Mutating a minibinder against a thioredoxin family protein

The target is a thioredoxin family protein from Betaproteobacteria.

Target sequence: MNPLHRHAVHAAFVCSALFVGFQSTGALAQSTAAKEPLTVVYWSANDCRWCTWWEGTLIGSGGEAKFLKSPEGQSVRYTVVKKPRLSEPHAERDFSAEQRWLWPRVRDQVDGRIRGYPSFSLFQGDKLVVYAIGENEFASKLLPAIKEKLASK

Starting binder: GREEILRWRRRFERVRGESPEAIRRFLRELLRRQAGGQFSDAQIDEVVADLFDRNPEPAAREFLEFLLRFA

This is the structural model for those sequences.
């Protein structure tokens, strides 16, 4: 146990606590010796039946809402990339400002193709950890991978 | 496709007069058929139990209309 590291962590937290309205999340990440943040990217389309099912709570699985309320969902960044039509590739306009880092990767197939909808990518920082197609693989592949990464933090 | 979903809807009109249990079996089979590999059997059972078991006839009707919306 290193007392100098504890000292630096306490100082960073004191500063962050005083400025709640504009605090940087970077200080918290440094104080935990944290790995890069976990991001779940949900790949969707407007004419996608089973995407609407994932998103739906009246008619649908309620899977999105259930995930976002779960401990795992509260511990990751969650973002939706939605294209107008299933039959067309993603276009640059489908990516918001916060999602712009994803567009070149999709355009150039750095992480392979997005092959199904709904589908989900787990990133740690900018590295793909898991790609899961459908709610079946969300449950069997993505959620266990999130739990593993969170346990190793 | 749409024609298959319309055949399921016609079958539902016969099933809905039988029993709540018959409607639940109908929903399970329809969901399994339509979902393909999108859901595990456990996920299908959870949906049937959570959404449909409380009010199976309205739930079945709404699910059929959902499927037709995307047909």
């Amino acid at each position: 146990m290193n007392p100098l590291h504890r000292h630096a962590v306490h100082a960073a937290f004191v500063c962050s606590a005083l400025f709640v309205g504009f605090q940087s999340t970077g200080a918290l990440a440094q104080s935990t010796a944290a790995k890069e943040p976990l991001t779940v990217v949900y790949w969707s389309a407007n004419d996608c039946r089973w995407c609407t099912w994932w998103e739906g709570t009246l008619i649908g699985s309620g899977g999105e809402a259930k995930f976002l309320k779960s401990p795992e969902g509260q511990s990751v960044r969650y973002t939706v990339v939605k294209k107008p039509r299933l039959s067309e590739p993603h276009a640059e306009r489908d990516f918001s400002a916060e999602q712009r880092w994803l567009w070149p990767r999709v355009r150039d197939q750095v992480d392979g193709r997005i092959r199904g909808y709904p589908s989900f990518s787990l990133f740690q920082g900018d590295k793909l950890v898991v790609y899961a197609i459908g709610e079946n693989e969300f449950a069997s592949k993505l959620l266990p991978a999130i739990k593993e990464k969170l346990a190793s933090k | 496709g749409r024609e298959e979903i319309l055949r399921w809807r016609r079958r539902f009109e016969r099933v809905r007069g039988e029993s709540p249990e018959a409607i639940r079996r109908f929903l399970r089979e329809l969901l399994r058929r339509q979902a393909g590999g999108q859901f595990s059997d456990a996920q299908i059972d959870e949906v049937v139990a959570d959404l449909f078991d409380r009010n199976p006839e309205p739930a079945a009707r709404e699910f059929l209309e959902f499927l037709l919306r995307f047909a």

Every structure and binding effect described here is a computed prediction, not a measurement.

The first variant, A35W+G37K+F39L, is a probable major impairment, with no reliable bound model. In the starting binder, Ala35 grazes the target's Trp50, Gly37 grazes its Asn136, and Phe39 rests against its Trp50, Trp53 and Glu135. The larger side chains at 35 and 37 may crowd the interface, though the mutations cannot be judged separately here.

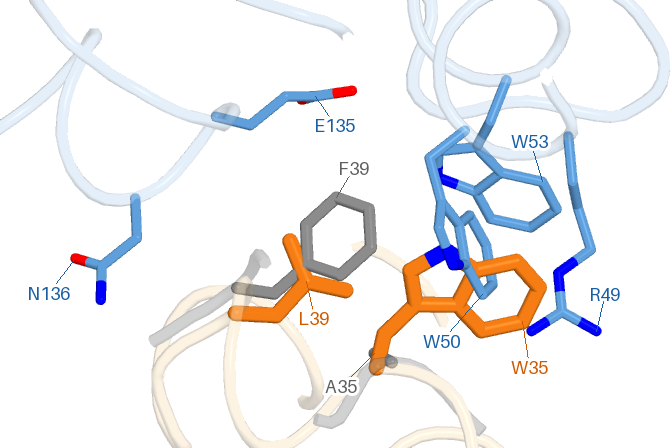
F39L and A35W, overlaid on the parent's pose near target Trp50, Trp53 and Glu135, with old side chains gray, new ones orange and target residues blue. In every panel, a dashed line is a polar contact in that particular model; the text follows the consensus of the predictions, so the two can differ.

E46S+F63H+R69H is predicted to perform far worse than the parent, and its placement is uncertain. Serine cannot keep Glu46's salt bridge to target Lys66, and histidine is a more polar partner than Phe63 for the target's Trp50 and Trp53. Either could matter, while Arg69 only brushes target Thr52.

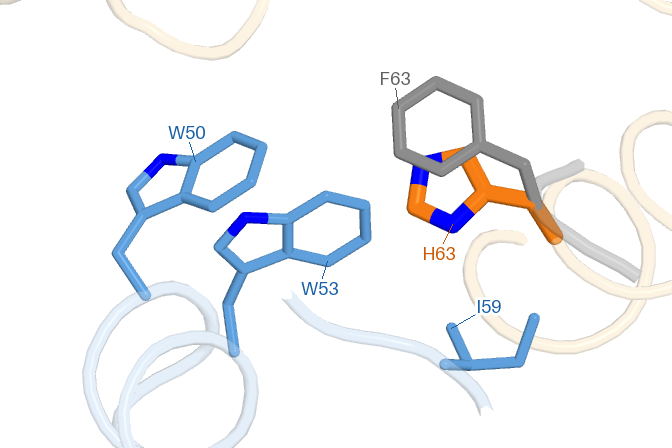
F63H overlaid on the parent's pose, beside target Trp50, Trp53 and Ile59.

For F39L alone, the binding outlook is likely neutral. Leucine keeps the contact with target Glu135 but loses both tryptophans. Meanwhile, the binder's Leu31 reaches target Trp53 and its Gly37 forms a backbone hydrogen bond to Asn136, which may compensate. The starting design remains the parent.

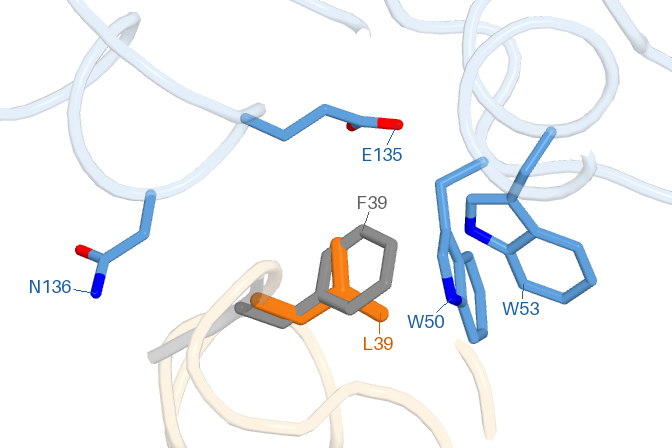
F39L with target Trp50, Trp53, Glu135 and Asn136.

F63I+F66H+R69H is expected to weaken binding severely, and no dependable complex emerges. The mutations replace two phenylalanines on the binder's fourth helix, including Phe66, which lies against the target's Arg49, Thr52, Trp53 and Ile59. Losing that broad nonpolar surface is a plausible cause.

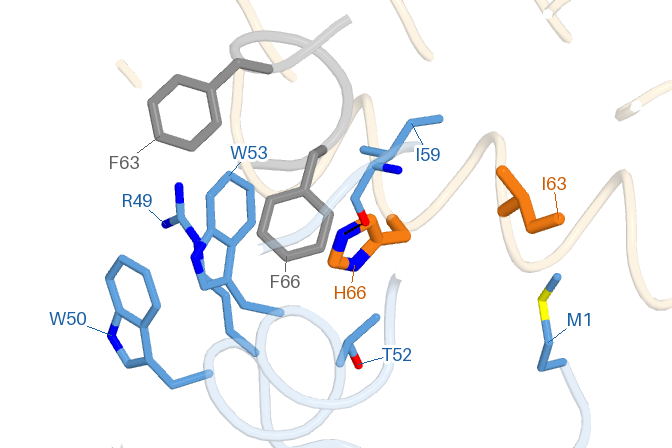
F66H and F63I near target Arg49, Trp50, Thr52, Trp53 and Ile59.

If Q38M+F39L+D50E is introduced, binding is predicted to improve, and this variant becomes the parent. In the binder's loop, Met38 keeps glutamine's contact with target Trp50 and its backbone hydrogen bonds to Glu135 and Asn136, while adding nonpolar contact with Ile133. Leu39 touches the target's Trp53 and Glu135. On the third helix, Glu50 forms a salt bridge to target Lys66, where the shorter aspartate had no stable contact. Since F39L alone was neutral, the gain probably involves one or both of the other mutations.

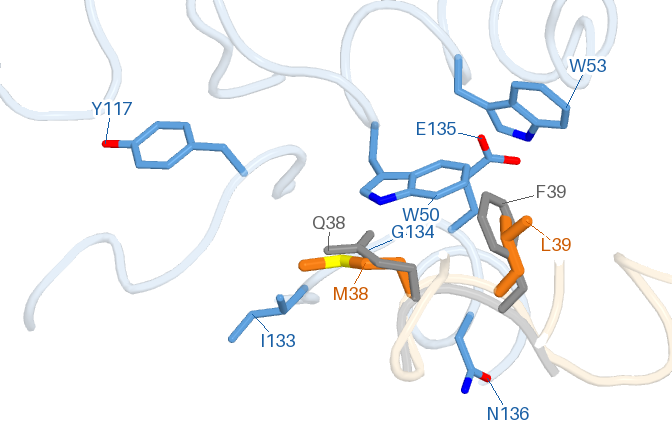
Q38M and F39L among target Trp50, Trp53, Tyr117 and Ile133 through Asn136.

Q34F+Q43E+E46D is a probable heavy setback, leaving the binding mode unresolved. In the parent, Gln34 hydrogen-bonds to target Arg49, Gln43 to the backbone of target Glu135 and Asn136, and Glu46 pairs with target Lys66. Phenylalanine's side chain cannot hydrogen-bond, Glu43 would put like charges together near Glu135, and Asp46 has less reach. Any of these could contribute.

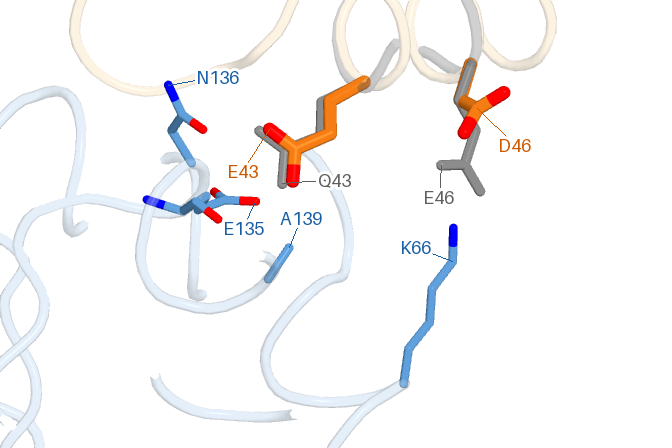
Q43E and E46D overlaid on the parent's pose, near target Lys66, Glu135, Asn136 and Ala139.

Against the target, G37L+M38K+F70D is modelled to do much worse than the parent, with no trustworthy pose. It enlarges Gly37 and puts charges in place of Met38 and Phe70, the latter normally covering target Asp47, Cys48, Arg49 and Thr52. The cost of burying those charges may be to blame.

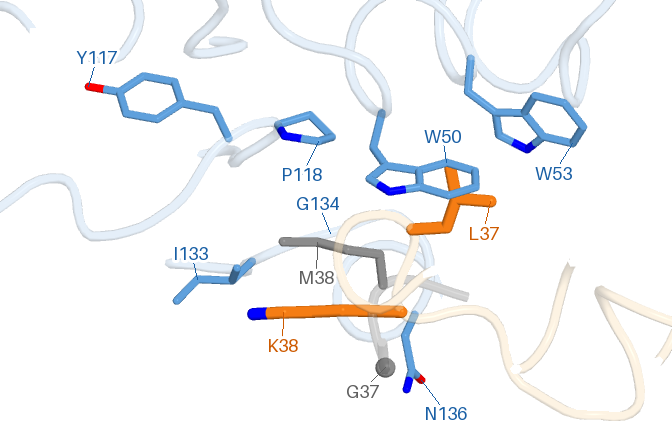
M38K and G37L overlaid on the parent's pose, near target Trp50, Tyr117, Ile133 and Asn136.

The outlook for V47A is likely positive, and it is carried forward. Alanine on the third helix still touches target Trp53, as valine did, and the binder's Leu67 gains a backbone hydrogen bond to target Arg49. A smaller side chain may let the helices settle more comfortably against the target.

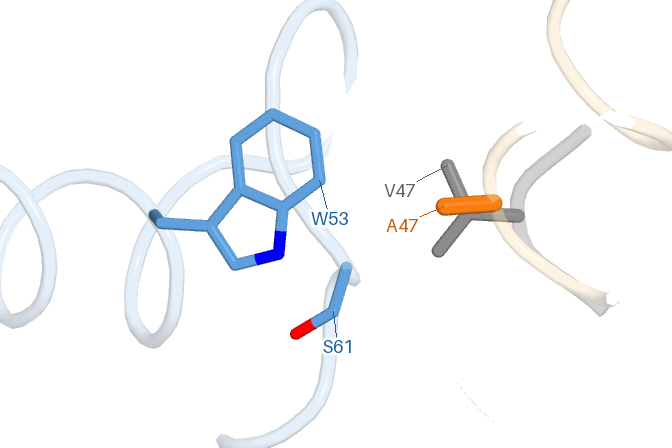
V47A beside target Trp53 and Ser61.

G37D is expected to improve binding, and it too joins the parent. Aspartate keeps glycine's backbone hydrogen bond to target Asn136, and the binder's Gln34 now leans on target Trp50. The new side chain gains no contact itself, so the benefit may be indirect, perhaps a steadier loop.

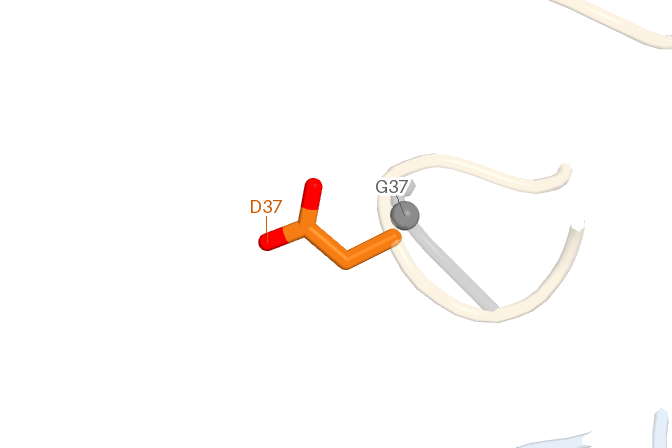
G37D, with no target residue close enough to be drawn.

With L39Y, predicted binding weakens sharply. Tyrosine keeps leucine's contacts with the target's Trp50, Trp53 and Glu135, and even adds a hydrogen bond to Glu135. However, the binder's neighboring Met38 leaves target Trp50 and Ile133 and meets Gly134. Phenylalanine was tolerated here in the starting design, so the added hydroxyl may be what disturbs the loop. A new hydrogen bond need not repay the packing lost next door.

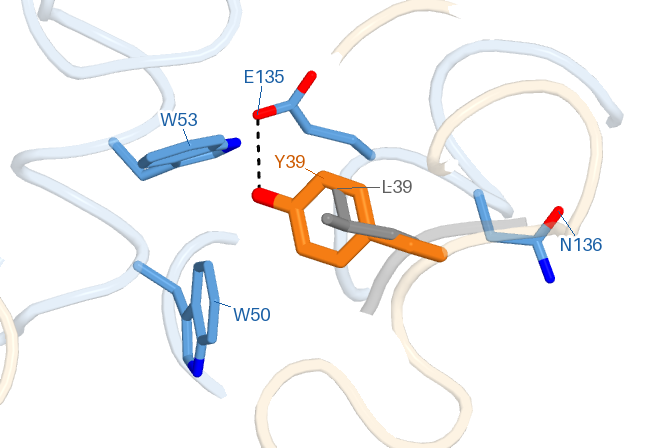
L39Y against target Trp50, Trp53, Glu135 and Asn136.

L39Y+F63A+A71W is a probable large impairment, without a convincing docked structure. L39Y was already costly alone. The variant also removes Phe63's ring from target Trp53 and adds bulk at the binder's end, where Ala71 skims target Arg49, but the effects of those mutations are unclear.

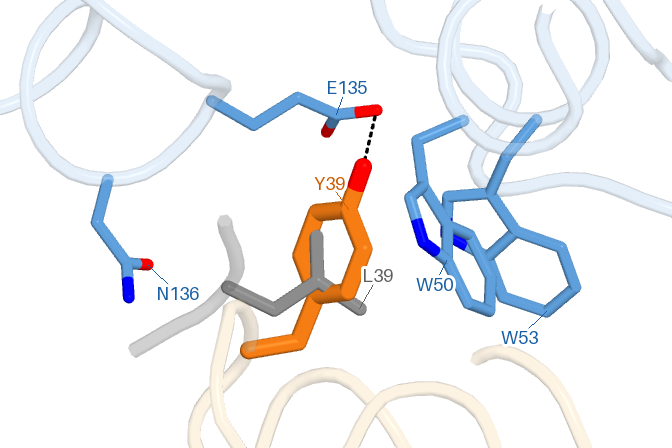
L39Y near target Trp50, Trp53, Glu135 and Asn136.

A35F is predicted to fall far below the parent, and the model cannot place it with confidence. Ala35, on the second helix, sits directly against target Trp50, apparently with no room for a ring. That would also fit the earlier variant containing A35W.

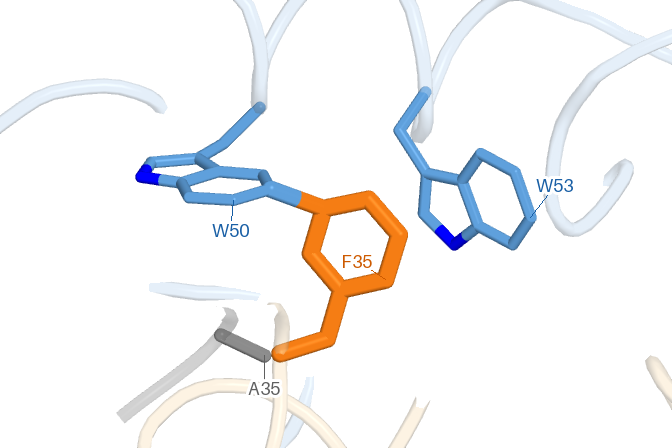
A35F beside target Trp50 and Trp53.

For Q34T+A59M+F66W, the binding outlook is about neutral, so the parent stays. Thr34 loses glutamine's hydrogen bond to target Arg49 and its packing on Trp50, but makes a backbone hydrogen bond to Trp50. Met59 only skims target Leu58 and Ile59. Trp66 trades target Thr52 for Trp50 while keeping Arg49, Trp53 and Ile59, and the binder's Glu62 comes off Ile59. Gains and losses may cancel.

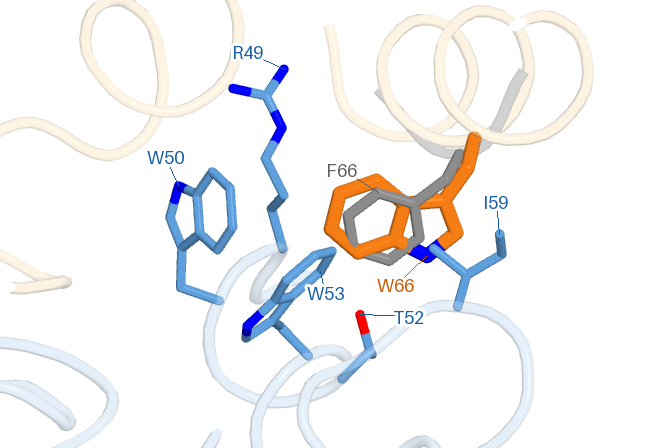
F66W among target Arg49, Trp50, Thr52, Trp53 and Ile59.

F70N is expected to weaken binding. Where phenylalanine spans the target's Asp47, Cys48, Arg49 and Thr52, asparagine reaches only Arg49, and the binder's Gln34 also loses its packing on target Trp50. A small polar side chain seems unable to cover this patch.

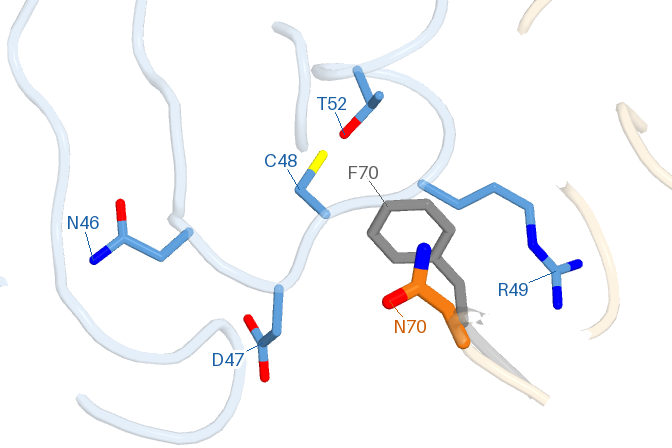
F70N next to target Asn46, Asp47, Cys48, Arg49 and Thr52.

If L39H+S40M+E50S is introduced, predicted binding drops steeply and no clear pose remains. It puts polar histidine against the target's tryptophans, enlarges Ser40 at the fringe of target Asn136, and removes Glu50's salt bridge to target Lys66. Their separate contributions are unknown.

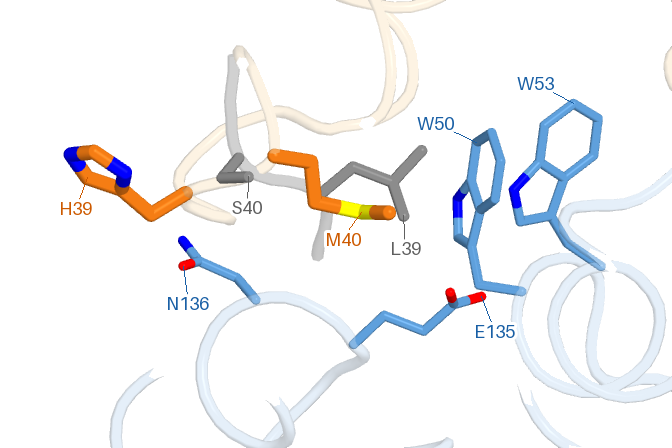
L39H and S40M overlaid on the parent's pose, near target Trp50, Trp53, Glu135 and Asn136.

I5D is a probable impairment. Ile5, on the first helix, hardly meets target Arg49, and aspartate makes no lasting contact despite its opposite charge. The contacts do little to explain the decline, though aspartate could destabilize the binder's own helix.

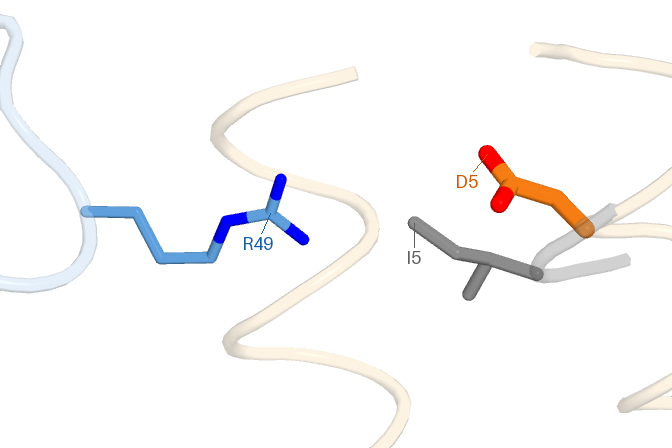
I5D near target Arg49.

Q43F is modelled to perform much worse than the parent. The ring rests on target Asn136 and Ala139, but gives up glutamine's packing on Glu135 and its hydrogen bonds to the target backbone. The binder's Asp37 also loses its bond to Asn136, and Met38 leaves Ile133. Gln43 therefore appears to help hold the adjacent loop on the target.

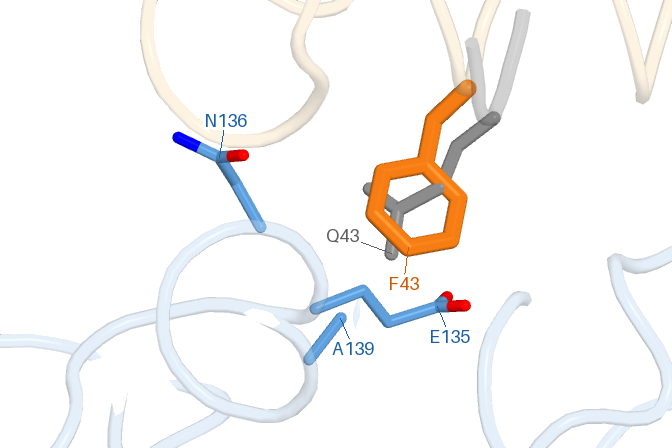
Q43F beside target Glu135, Asn136 and Ala139.

The best design is G37D+Q38M+F39L+V47A+D50E, which has a confidently modelled interface and is predicted to bind far better than the starting binder.

Final binder: GREEILRWRRRFERVRGESPEAIRRFLRELLRRQAGDMLSDAQIDEAVAELFDRNPEPAAREFLEFLLRFA

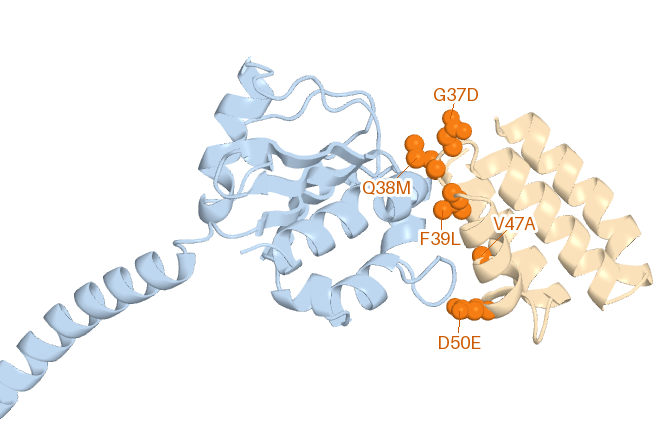
The final complex, with the target pale blue, the binder pale orange and the side chains that differ from the start as orange spheres.

The predictions favor a close nonpolar fit around the target's Trp50 and Trp53, supplied by the binder's Leu31, Ala35, Met38, Leu39, Leu51, Phe63 and Phe66. Small side chains are preferred at 35 and 47. Position 39 suits leucine or phenylalanine, and 66 may also accept tryptophan. Toward the binder's end, Leu67 meets target Arg49, and the broad ring of Phe70 covers the patch around Cys48.

Around that core, the favored design has Gln34 bonding to target Arg49, with Gln43 and the backbone of Asp37 and Met38 holding the target's Glu135 and Asn136. Glutamates at binder positions 46 and 50 pair with target Lys66, although neither was changed on its own.

The models argue most directly against a bulky ring at 35, tyrosine at 39, phenylalanine at 43, a small polar residue at 70 and aspartate at 5. Combinations that put polar or charged side chains at 38, 63 or 66 also fare poorly, though no single mutation in them can be blamed.